The target is the NADPH-dependent FMN reductase-like domain-containing protein from Desulfobulbaceae bacterium A2: MTVLALSGSPRRNGNSETLLQRALDELASLGKQSRVIRLNELAIRPCQGCGGCDKTGLCVIDDDMQEIYRAIDAADQLLLVSPIYFYGLTAQAKTAVDRSQAPWSRRYALRQPPPHPRGNERLAYLLSIGATRGEKLFDGALLSARYAFDAMGFSWGGALLLRNLDERGAAASNPEALEQAAALGRCIAAGTPLPSTERAAAAVGTSS

The starting antibody Fv, with heavy (HC) and light (LC) chains each numbered sequentially, is: VH: EVQLVESGGGLIQPGGSLRLSCAASGLDVEHRFISWVRQAPGKGLEWVSVIIRYDLTLYADSVKGRFTISRDNSKNTLYLQMNSLRAEDTAVYYCARFNYREDSWGQGTLVTVSS VL: DIQMTQSPSSLSASVGDRVTITCQASQDIGSSLNWYQQKPGKAPKLLIYDASNLRTGVPSRFSGSGSGTDFTFTISSLQPEDIATYYCQQMHSIPRTFGQGTRLEIK

Modelled complex:
């Protein structure tokens, strides 16, 4: 049982990766294995719209995304982690998300069997943080993640969406945010959806 | 550093068979697209074959049905099994990786098909 | 398969000359075109990727342009060490087809 975490953070040890690590620590305490791929450390070309995947369902670009495709197809569950940049996923995360065209072609255009023994019932989750409190802050990230997960052969596991985490170290100093990350880890370990699929935390960093 | 080293070339009669090897280091043959490319004496480069994810194989029309590309991930080695060889298969055979901004080539191995 | 037609097949030029080689694809390949240099007895080496981007360490006298179906490779001031055969290659689809090559010699 292996959980794949894709981190779209542009830097190591930021607030989103602090929360990721808390979720992964909880997974490990429950005897589950995880693999982390940091998208900012990879060379991934944006999808070129070339149609090269139309006949095979496999992307023709030989870059670091090929390792991600293989990891996604092998994983029992997926966690995408991204801070919000300009009302969406980071550029690093969005670049990988846009490469979902090949898995989409595999699943929907070619109708090939799923690459994983659990079929398309595997769960994928989003963990995202925003520096502000805007009501619409996560709408773009949610849409992008849900459609990418579906294309990649996952069912929606839910999202942990945390507002008002701006300053360096804010997540590490926020016990409620850390507990929600741990709860996400427990849901992933159990293979169950989050109880609330678009959860926005009233973290300690909000007006109390 | 990526290194690709071809071997297995030689002289063979028409209709014969030969197996080329490409030993790789600095990259993982399971995870990357490594192609065979050939060059007949005094002629241009011709793409021959590639193996990609999940052992999907693709071939130039000129070799379909006669050549088989494969890999052994435990030895990090790519193979080209060449059957029913013809005089026009005479070439230096390269294993190569090329993507949109990088390339790696071996030094080539000569295959001569002659009576 | 995408056919790549390269022109001229050979040319001679003097040191300091501007040299132009063209490559035409049989269908729209966007900017997915590479240019390679091959010196006698050596493997090819990539000079230009994505039609116009110089690979690190390649001298600035080399350049490329074009998109769609028509592509141009230029040496702004030919040097003696540029004697080679030059190939275009499309990176749009598999097979990764090559042009037939242009043999460049110094007069």
């Amino acid at each position: 049982m292996t959980v794949l975490a894709l981190s779209g953070s542009p830097r190591r040890n930021g607030n989103s990766e602090t929360l990721l690590q808390r979720a992964l620590d909880e997974l490990a305490s429950l005897g589950k294995q995880s693999r982390v791929i940091r998208l900012n450390e990879l060379a991934i070309r944006p999808c070129q719209g070339c149609g090269g995947c139309d006949k095979t369902g496999l992307c023709v670009i030989d870059d670091d995304m090929q390792e991600i495709y293989r990891a996604i197809d092998a994983a029992d569950q997926l966690l995408l982690v991204s801070p919000i940049y300009f009302y969406g996923l980071t550029a690093q995360a969005k670049t990988a998300v846009d490469r979902s065209q090949a898995p989409w072609s595999r699943r929907y255009a070619l109708r090939q069997p799923p690459p994983h023994p659990r079929g398309n019932e595997r769960l994928a989750y989003l963990l995202s943080i925003g520096a502000t409190r805007g009501e619409k802050l996560f709408d773009g990230a949610l849409l992008s993640a849900r459609y990418a997960f579906d294309a990649m052969g996952f069912s929606w596991g839910g999202a942990l969406l945390l507002r008002n985490l701006d300053e360096r170290g804010a997540a590490a100093s926020n016990p409620e945010a850390l507990e929600q990350a741990a709860a996400l880890g427990r849901c992933i370990a159990a293979g169950t959806p989050l109880p609330s699929t678009e959860r926005a935390a009233a973290a300690v960093g909000t007006s109390s | 550093e990526v290194q690709l080293v071809e071997s297995g070339g030689g002289l063979i009669q028409p209709g014969g068979s030969l197996r080329l090897s490409c030993a790789a280091s600095g990259l993982d043959v399971e995870h990357r697209f490594i192609s065979w490319v050939r060059q007949a004496p005094g002629k241009g480069l011709e793409w021959v074959s590639v193996i990609i994810r999940y052992d999907l194989t693709l071939y130039a029309d000129s070799v379909k049905g006669r050549f088989t590309i494969s890999r052994d991930n435990s030895k990090n080695t790519l193979y080209l099994q060449m059957n029913s060889l013809r005089a026009e298969d005479t070439a230096v055979y390269y294993c190569a990786r090329f993507n949109y901004r990088e390339d790696s080539w071996g030094q080539g191995t000569l295959v001569t098909v002659s009576s | 398969d995408i056919q790549m037609t390269q022109s001229p097949s050979s040319l001679s030029a003097s040191v300091g000359d501007r040299v132009t080689i063209t490559c035409q694809a049989s269908q729209d390949i966007g900017s997915s075109l590479n240019w390679y240099q091959q010196k006698p007895g050596k493997a090819p080496k990539l000079l230009i990727y994505d039609a116009s981007n110089l690979r690190t360490g390649v001298p600035s006298r080399f350049s490329g342009s074009g998109s769609g179906t028509d592509f141009t490779f230029t040496i702004s001031s030919l040097q003696p060490e540029d004697i080679a055969t030059y190939y275009c290659q499309q990176m749009h689809s598999i097979p990764r087809t090559f042009g037939q090559g242009t043999r460049l010699e110094i007069k």

All structures and changes in binding here come from computation, not measurement.

The first variant is HC Tyr54Phe + HC Tyr100Asn + LC Arg96Thr. In the starting design, the parent for now, HC Tyr54 contacts target Leu58 and hydrogen-bonds to Asp73, HC Tyr100 rests on target Arg45, and LC Arg96 hydrogen-bonds to the target's Val60 backbone. This variant is predicted to be a far weaker binder than the parent. It has no reliable pose, so the damage cannot be traced to any one edit.

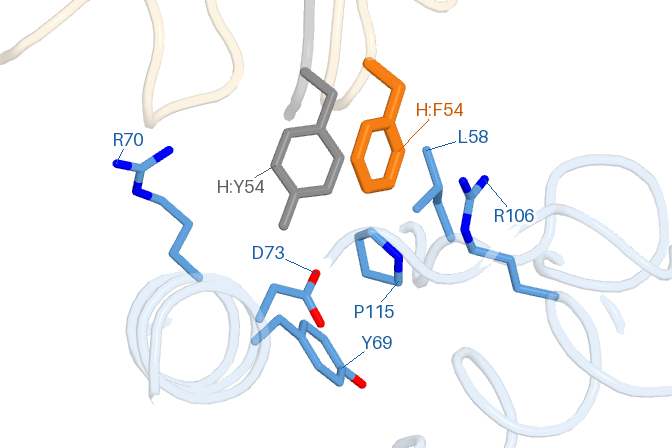
HC Tyr54Phe near target Leu58, Asp73 and Arg106, with the old side chain gray, the new one orange and target residues blue. In every panel, a dashed line is a polar contact in that particular model; only those that persist from model to model count as bonds in the text.

HC Arg97Tyr replaces a CDR-H3 arginine that forms a salt bridge with target Asp62 and hydrogen-bonds to its backbone. Predicted binding strength persists, and the parent stays. Tyrosine keeps the backbone bond and lies against Asp62, which may offset the lost charge pair.

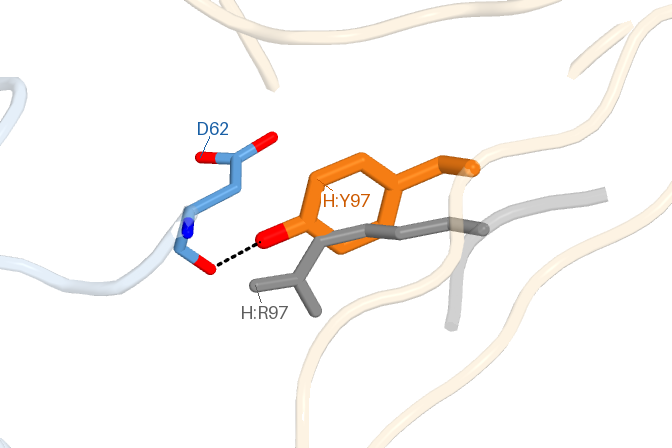
HC Arg97Tyr beside target Asp62.

HC Arg32Glu + HC Arg97Tyr + HC Tyr100Phe repeats that edit and alters the residues touching target Asp63 and Asp64 (HC Arg32) and Arg45 (HC Tyr100). This binder is expected to engage the target far less tightly than the parent. No dependable pose emerges. Since HC Arg97Tyr is tolerated alone, suspicion falls on the others, especially a glutamate facing an acidic patch.

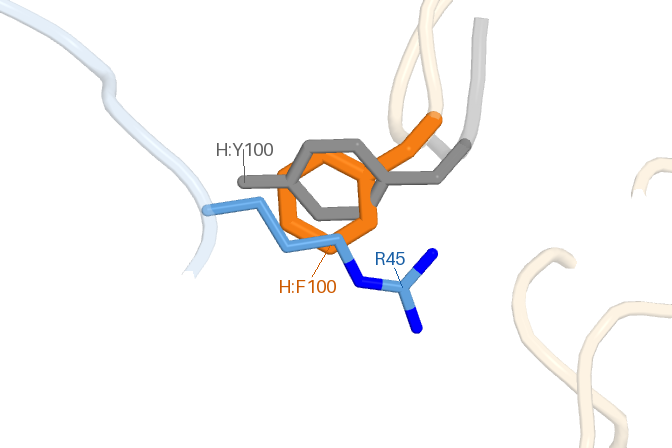
HC Tyr100Phe beside target Arg45, with the variant laid onto the parent's pose.

Next comes HC Leu56Val + HC Asn99Phe + LC Ser31Asp. HC Leu56 touches target Thr56 and Leu58, HC Asn99 contacts target Asp62 and hydrogen-bonds to its backbone, and LC Ser31 has no stable partner. With these edits, modelled binding is far stronger, and the variant becomes the parent. The valine retains Leu58, the phenylalanine covers Asp62 and Asp63, and the aspartate pairs with Arg45. HC Tyr100 also gains contact with target Ala43 and a backbone hydrogen bond to Asp62. Added surface and charge complementarity could both contribute.

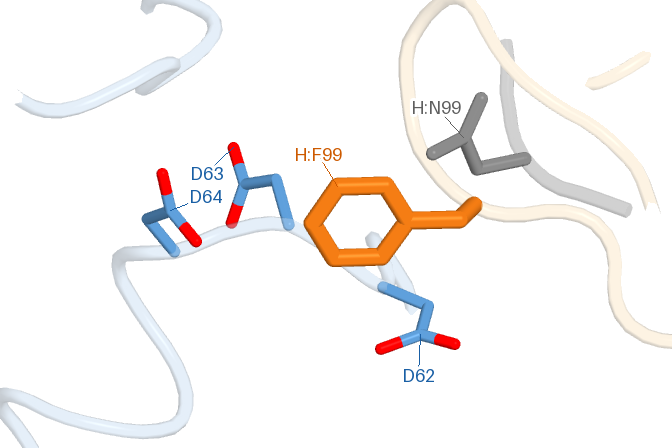
HC Asn99Phe with target Asp62, Asp63 and Asp64.

In HC Phe33Tyr + HC Tyr54Arg, the old phenylalanine sits against target Val60, Asp62 and Gln66, while the old tyrosine touches target Leu58 and Arg106 and hydrogen-bonds to Asp73. The variant is a weaker predicted binder than the parent. HC Tyr33 keeps the packing and adds hydrogen bonds to Gln66 and the Cys59 backbone, but HC Arg54 finds no lasting contact. That loss, perhaps aided by repulsion from Arg106, is the likelier cause.

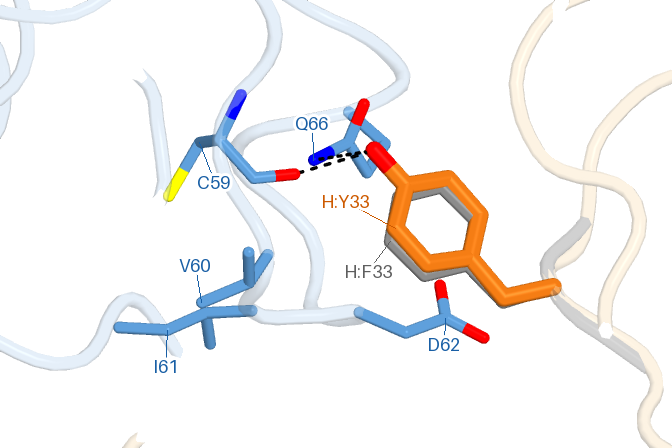
HC Phe33Tyr with target Cys59, Val60, Asp62 and Gln66.

HC Arg32Glu + LC Asp50Leu changes an arginine that now only grazes target Asp62 and an aspartate salt-bridged to target Arg45. Computed binding strength shrinks sharply. The glutamate has no steady partner, leucine touches Arg45 without balancing its charge, and HC Arg97 loses its salt bridge to Asp62. Both edits plausibly spoil the charge match.

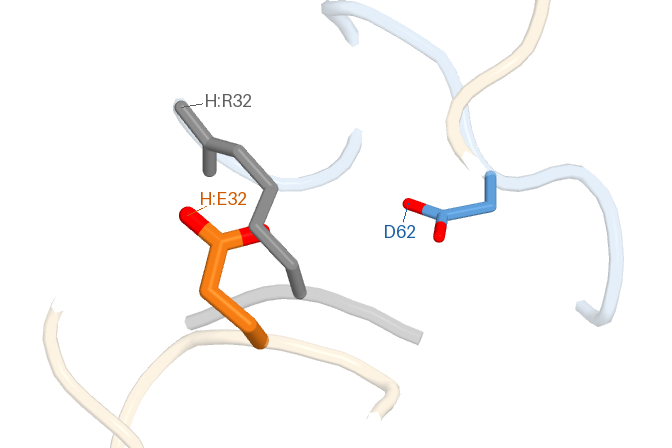
HC Arg32Glu near target Asp62.

LC Ser32Phe + LC Asp50Ser alters the serine that hydrogen-bonds to target Arg45 and the aspartate paired with it. This binder is predicted to hold the target far less tightly than the parent. The phenylalanine spreads over target Arg45, Gln48, Cys50 and Ile61, and the new serine hydrogen-bonds to Arg45. Broader packing apparently cannot replace the original polar arrangement.

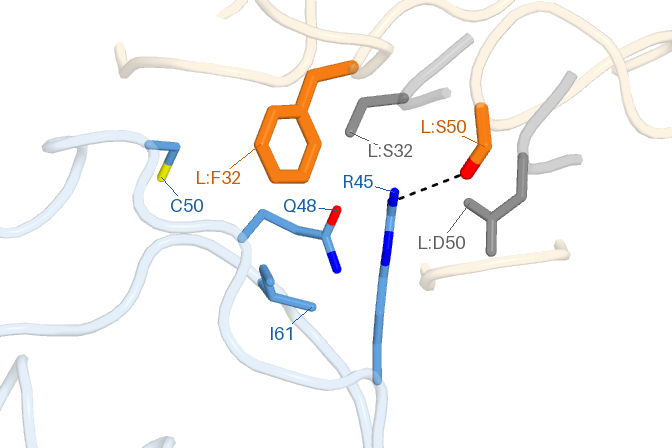
LC Ser32Phe + LC Asp50Ser with target Arg45, Gln48, Cys50 and Ile61.

HC Phe33Glu + LC His92Gln replaces the ring against target Val60, Asp62 and Gln66 and the histidine on target Cys50. With these edits, expected binding is far weaker than the parent's. The pose is too uncertain to read, though trading an aromatic ring for an acid beside Asp62 is a plausible liability.

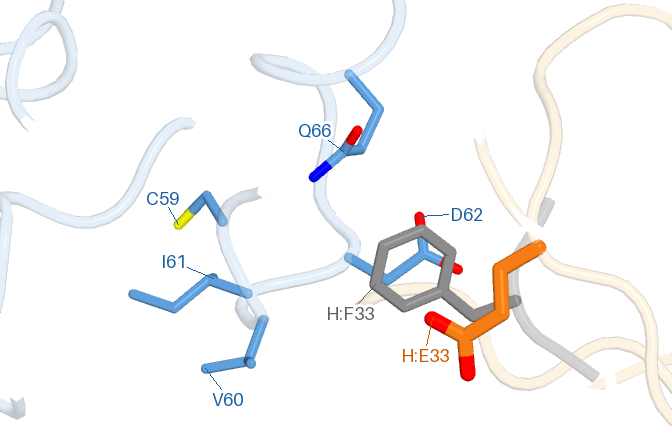
HC Phe33Glu near target Val60, Asp62 and Gln66.

HC Phe33Leu + HC Phe99Ile + LC Ser32Gly removes that same ring, the ring over target Asp62 and Asp63, and the hydroxyl bonded to target Arg45. The variant is modelled as a much weaker binder than the parent. Leucine reaches the same neighbors as before, but isoleucine only brushes Asp62 and glycine loses Arg45. Hydrophobicity alone may not substitute for a broad aromatic face.

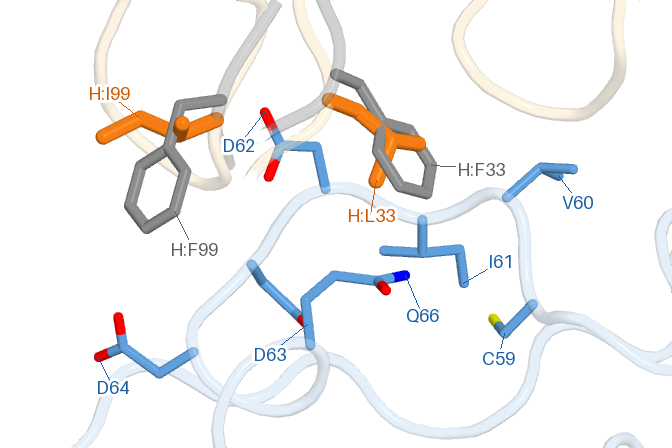
HC Phe33Leu + HC Phe99Ile along target Val60, Asp62, Asp63 and Gln66.

HC His31Asn changes a CDR-H1 residue lying against target Arg70. Predicted binding strength grows, and this variant becomes the parent. Asparagine makes little contact with Arg70, while HC Phe99 gains target Asp64 and HC Arg101 gains target Ala43. The local contact does not explain the improvement; the smaller residue may let CDR-H3 settle closer.

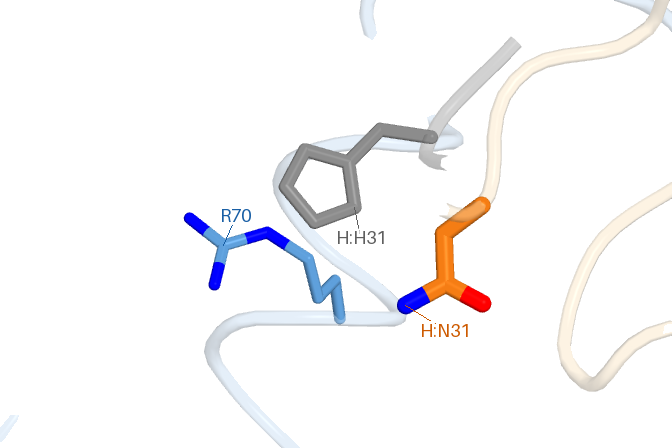
HC His31Asn beside target Arg70.

HC Phe33Gln + LC Asp31Tyr replaces the ring on target Val60, Asp62 and Gln66 and an aspartate paired with target Arg45. This binder is computed to engage less tightly than the parent. Glutamine hydrogen-bonds to the target's Cys59 backbone and touches Asp62 but gives up Val60 and Gln66, and tyrosine hardly reaches Arg45. Lost packing and the lost salt bridge may each matter.

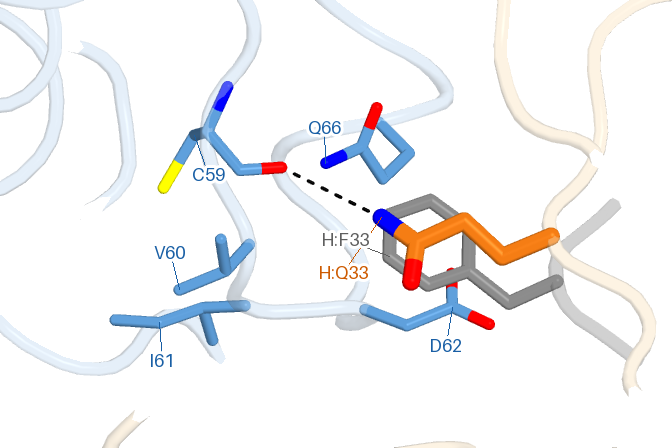
HC Phe33Gln with target Cys59, Val60, Asp62 and Gln66.

HC Phe33Asn + HC Tyr100Gln + LC Asp50Ser again changes that ring, along with the tyrosine spanning target Ala43, Arg45 and Asp63 and the other acid at Arg45. With these edits, predicted binding is far weaker than the parent's. Asparagine hydrogen-bonds to Asp62 and glutamine to the Ala43 backbone, but glutamine leaves Arg45 and serine scarcely meets it. The new bonds seem poor compensation for the missing rings and charge.

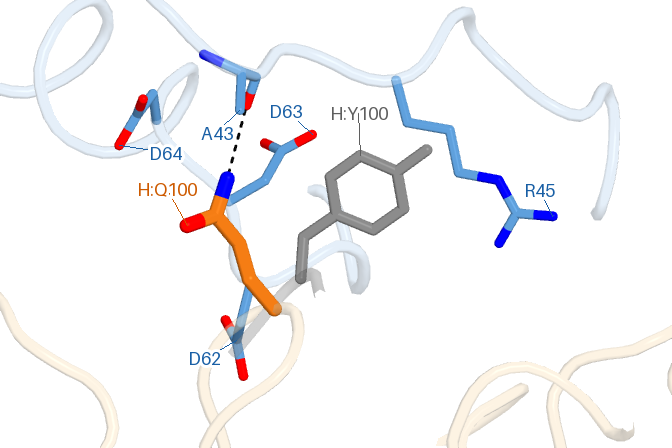
HC Tyr100Gln with target Ala43, Arg45, Asp62 and Asp63.

In HC Arg53Ser + LC Asp31Arg + LC Ile94Leu, the old arginine touches target Leu58 and Tyr69 and pairs with Asp73, despite nearby Arg106. The aspartate pairs with target Arg45, and the isoleucine contacts target Val60. The variant is a weaker predicted binder than the parent. Serine keeps Leu58 and hydrogen-bonds to Gln66, and leucine keeps Val60, but the new arginine barely meets the like-charged Arg45. The broken salt bridges are the likely cost.

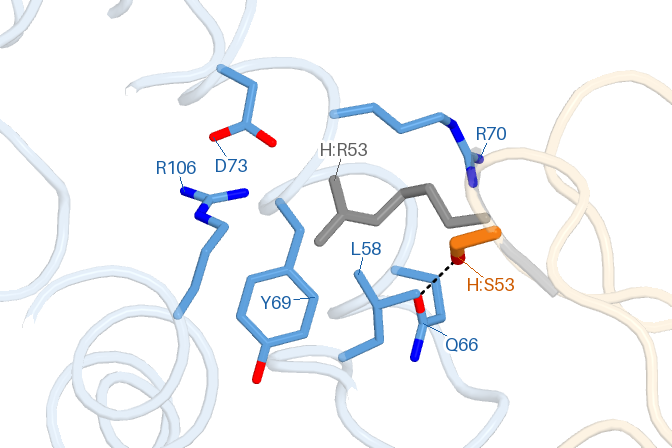
HC Arg53Ser with target Leu58, Gln66, Tyr69 and Asp73.

LC Asn53Ser + LC His92Phe changes a CDR-L2 residue with no regular target contact and the CDR-L3 histidine on target Cys50. Modelled binding strength grows, and both edits are kept. The serine remains uninvolved, while phenylalanine covers target Gln48 as well as Cys50. That wider contact is the probable source, although neither edit is tested alone.

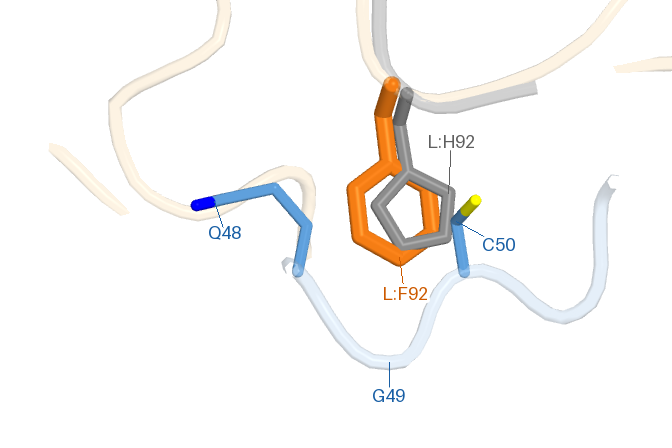
LC His92Phe with target Gln48, Gly49 and Cys50.

This variant is the best overall, with far stronger predicted binding than the start. It carries HC His31Asn + HC Leu56Val + HC Asn99Phe + LC Ser31Asp + LC Asn53Ser + LC His92Phe: VH: EVQLVESGGGLIQPGGSLRLSCAASGLDVENRFISWVRQAPGKGLEWVSVIIRYDVTLYADSVKGRFTISRDNSKNTLYLQMNSLRAEDTAVYYCARFFYREDSWGQGTLVTVSS VL: DIQMTQSPSSLSASVGDRVTITCQASQDIGDSLNWYQQKPGKAPKLLIYDASSLRTGVPSRFSGSGSGTDFTFTISSLQPEDIATYYCQQMFSIPRTFGQGTRLEIK

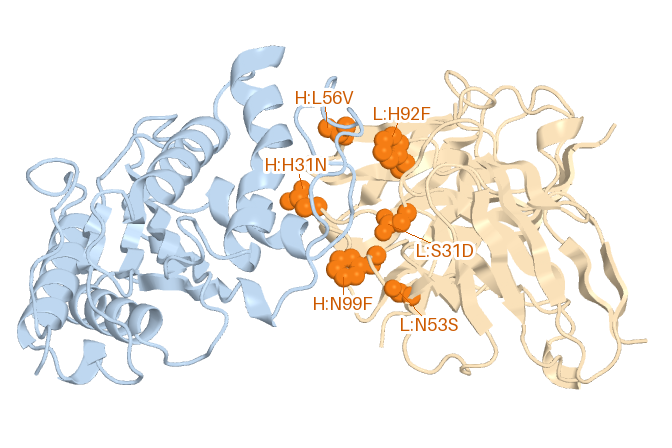
The final complex, with the target pale blue, the binder pale orange and side chains that differ from the start as orange spheres.

The predictions favor aromatic rings along the target's Val60 to Gln66 stretch, supplied by HC Phe33, HC Phe99 and HC Tyr100, with LC Phe92 against target Gln48 and Cys50. Around target Arg45 they favor acids at LC 31 and LC 50 and a small hydrogen-bonding serine at LC 32. Target Asp73 is well served by HC Arg53 and HC Tyr54, whose loop also packs against target Leu58. At target Asp62, HC 97 accepts arginine or tyrosine, and beside target Arg70, asparagine at HC 31 is preferred to histidine.

The predictions disfavor variants that remove the acids around Arg45, put glutamate at HC 32 or HC 33 near the target's acidic stretch, or exchange the central rings for aliphatic or polar side chains, even when new hydrogen bonds form. Most of these preferences come from combined edits, so each position's role remains an inference.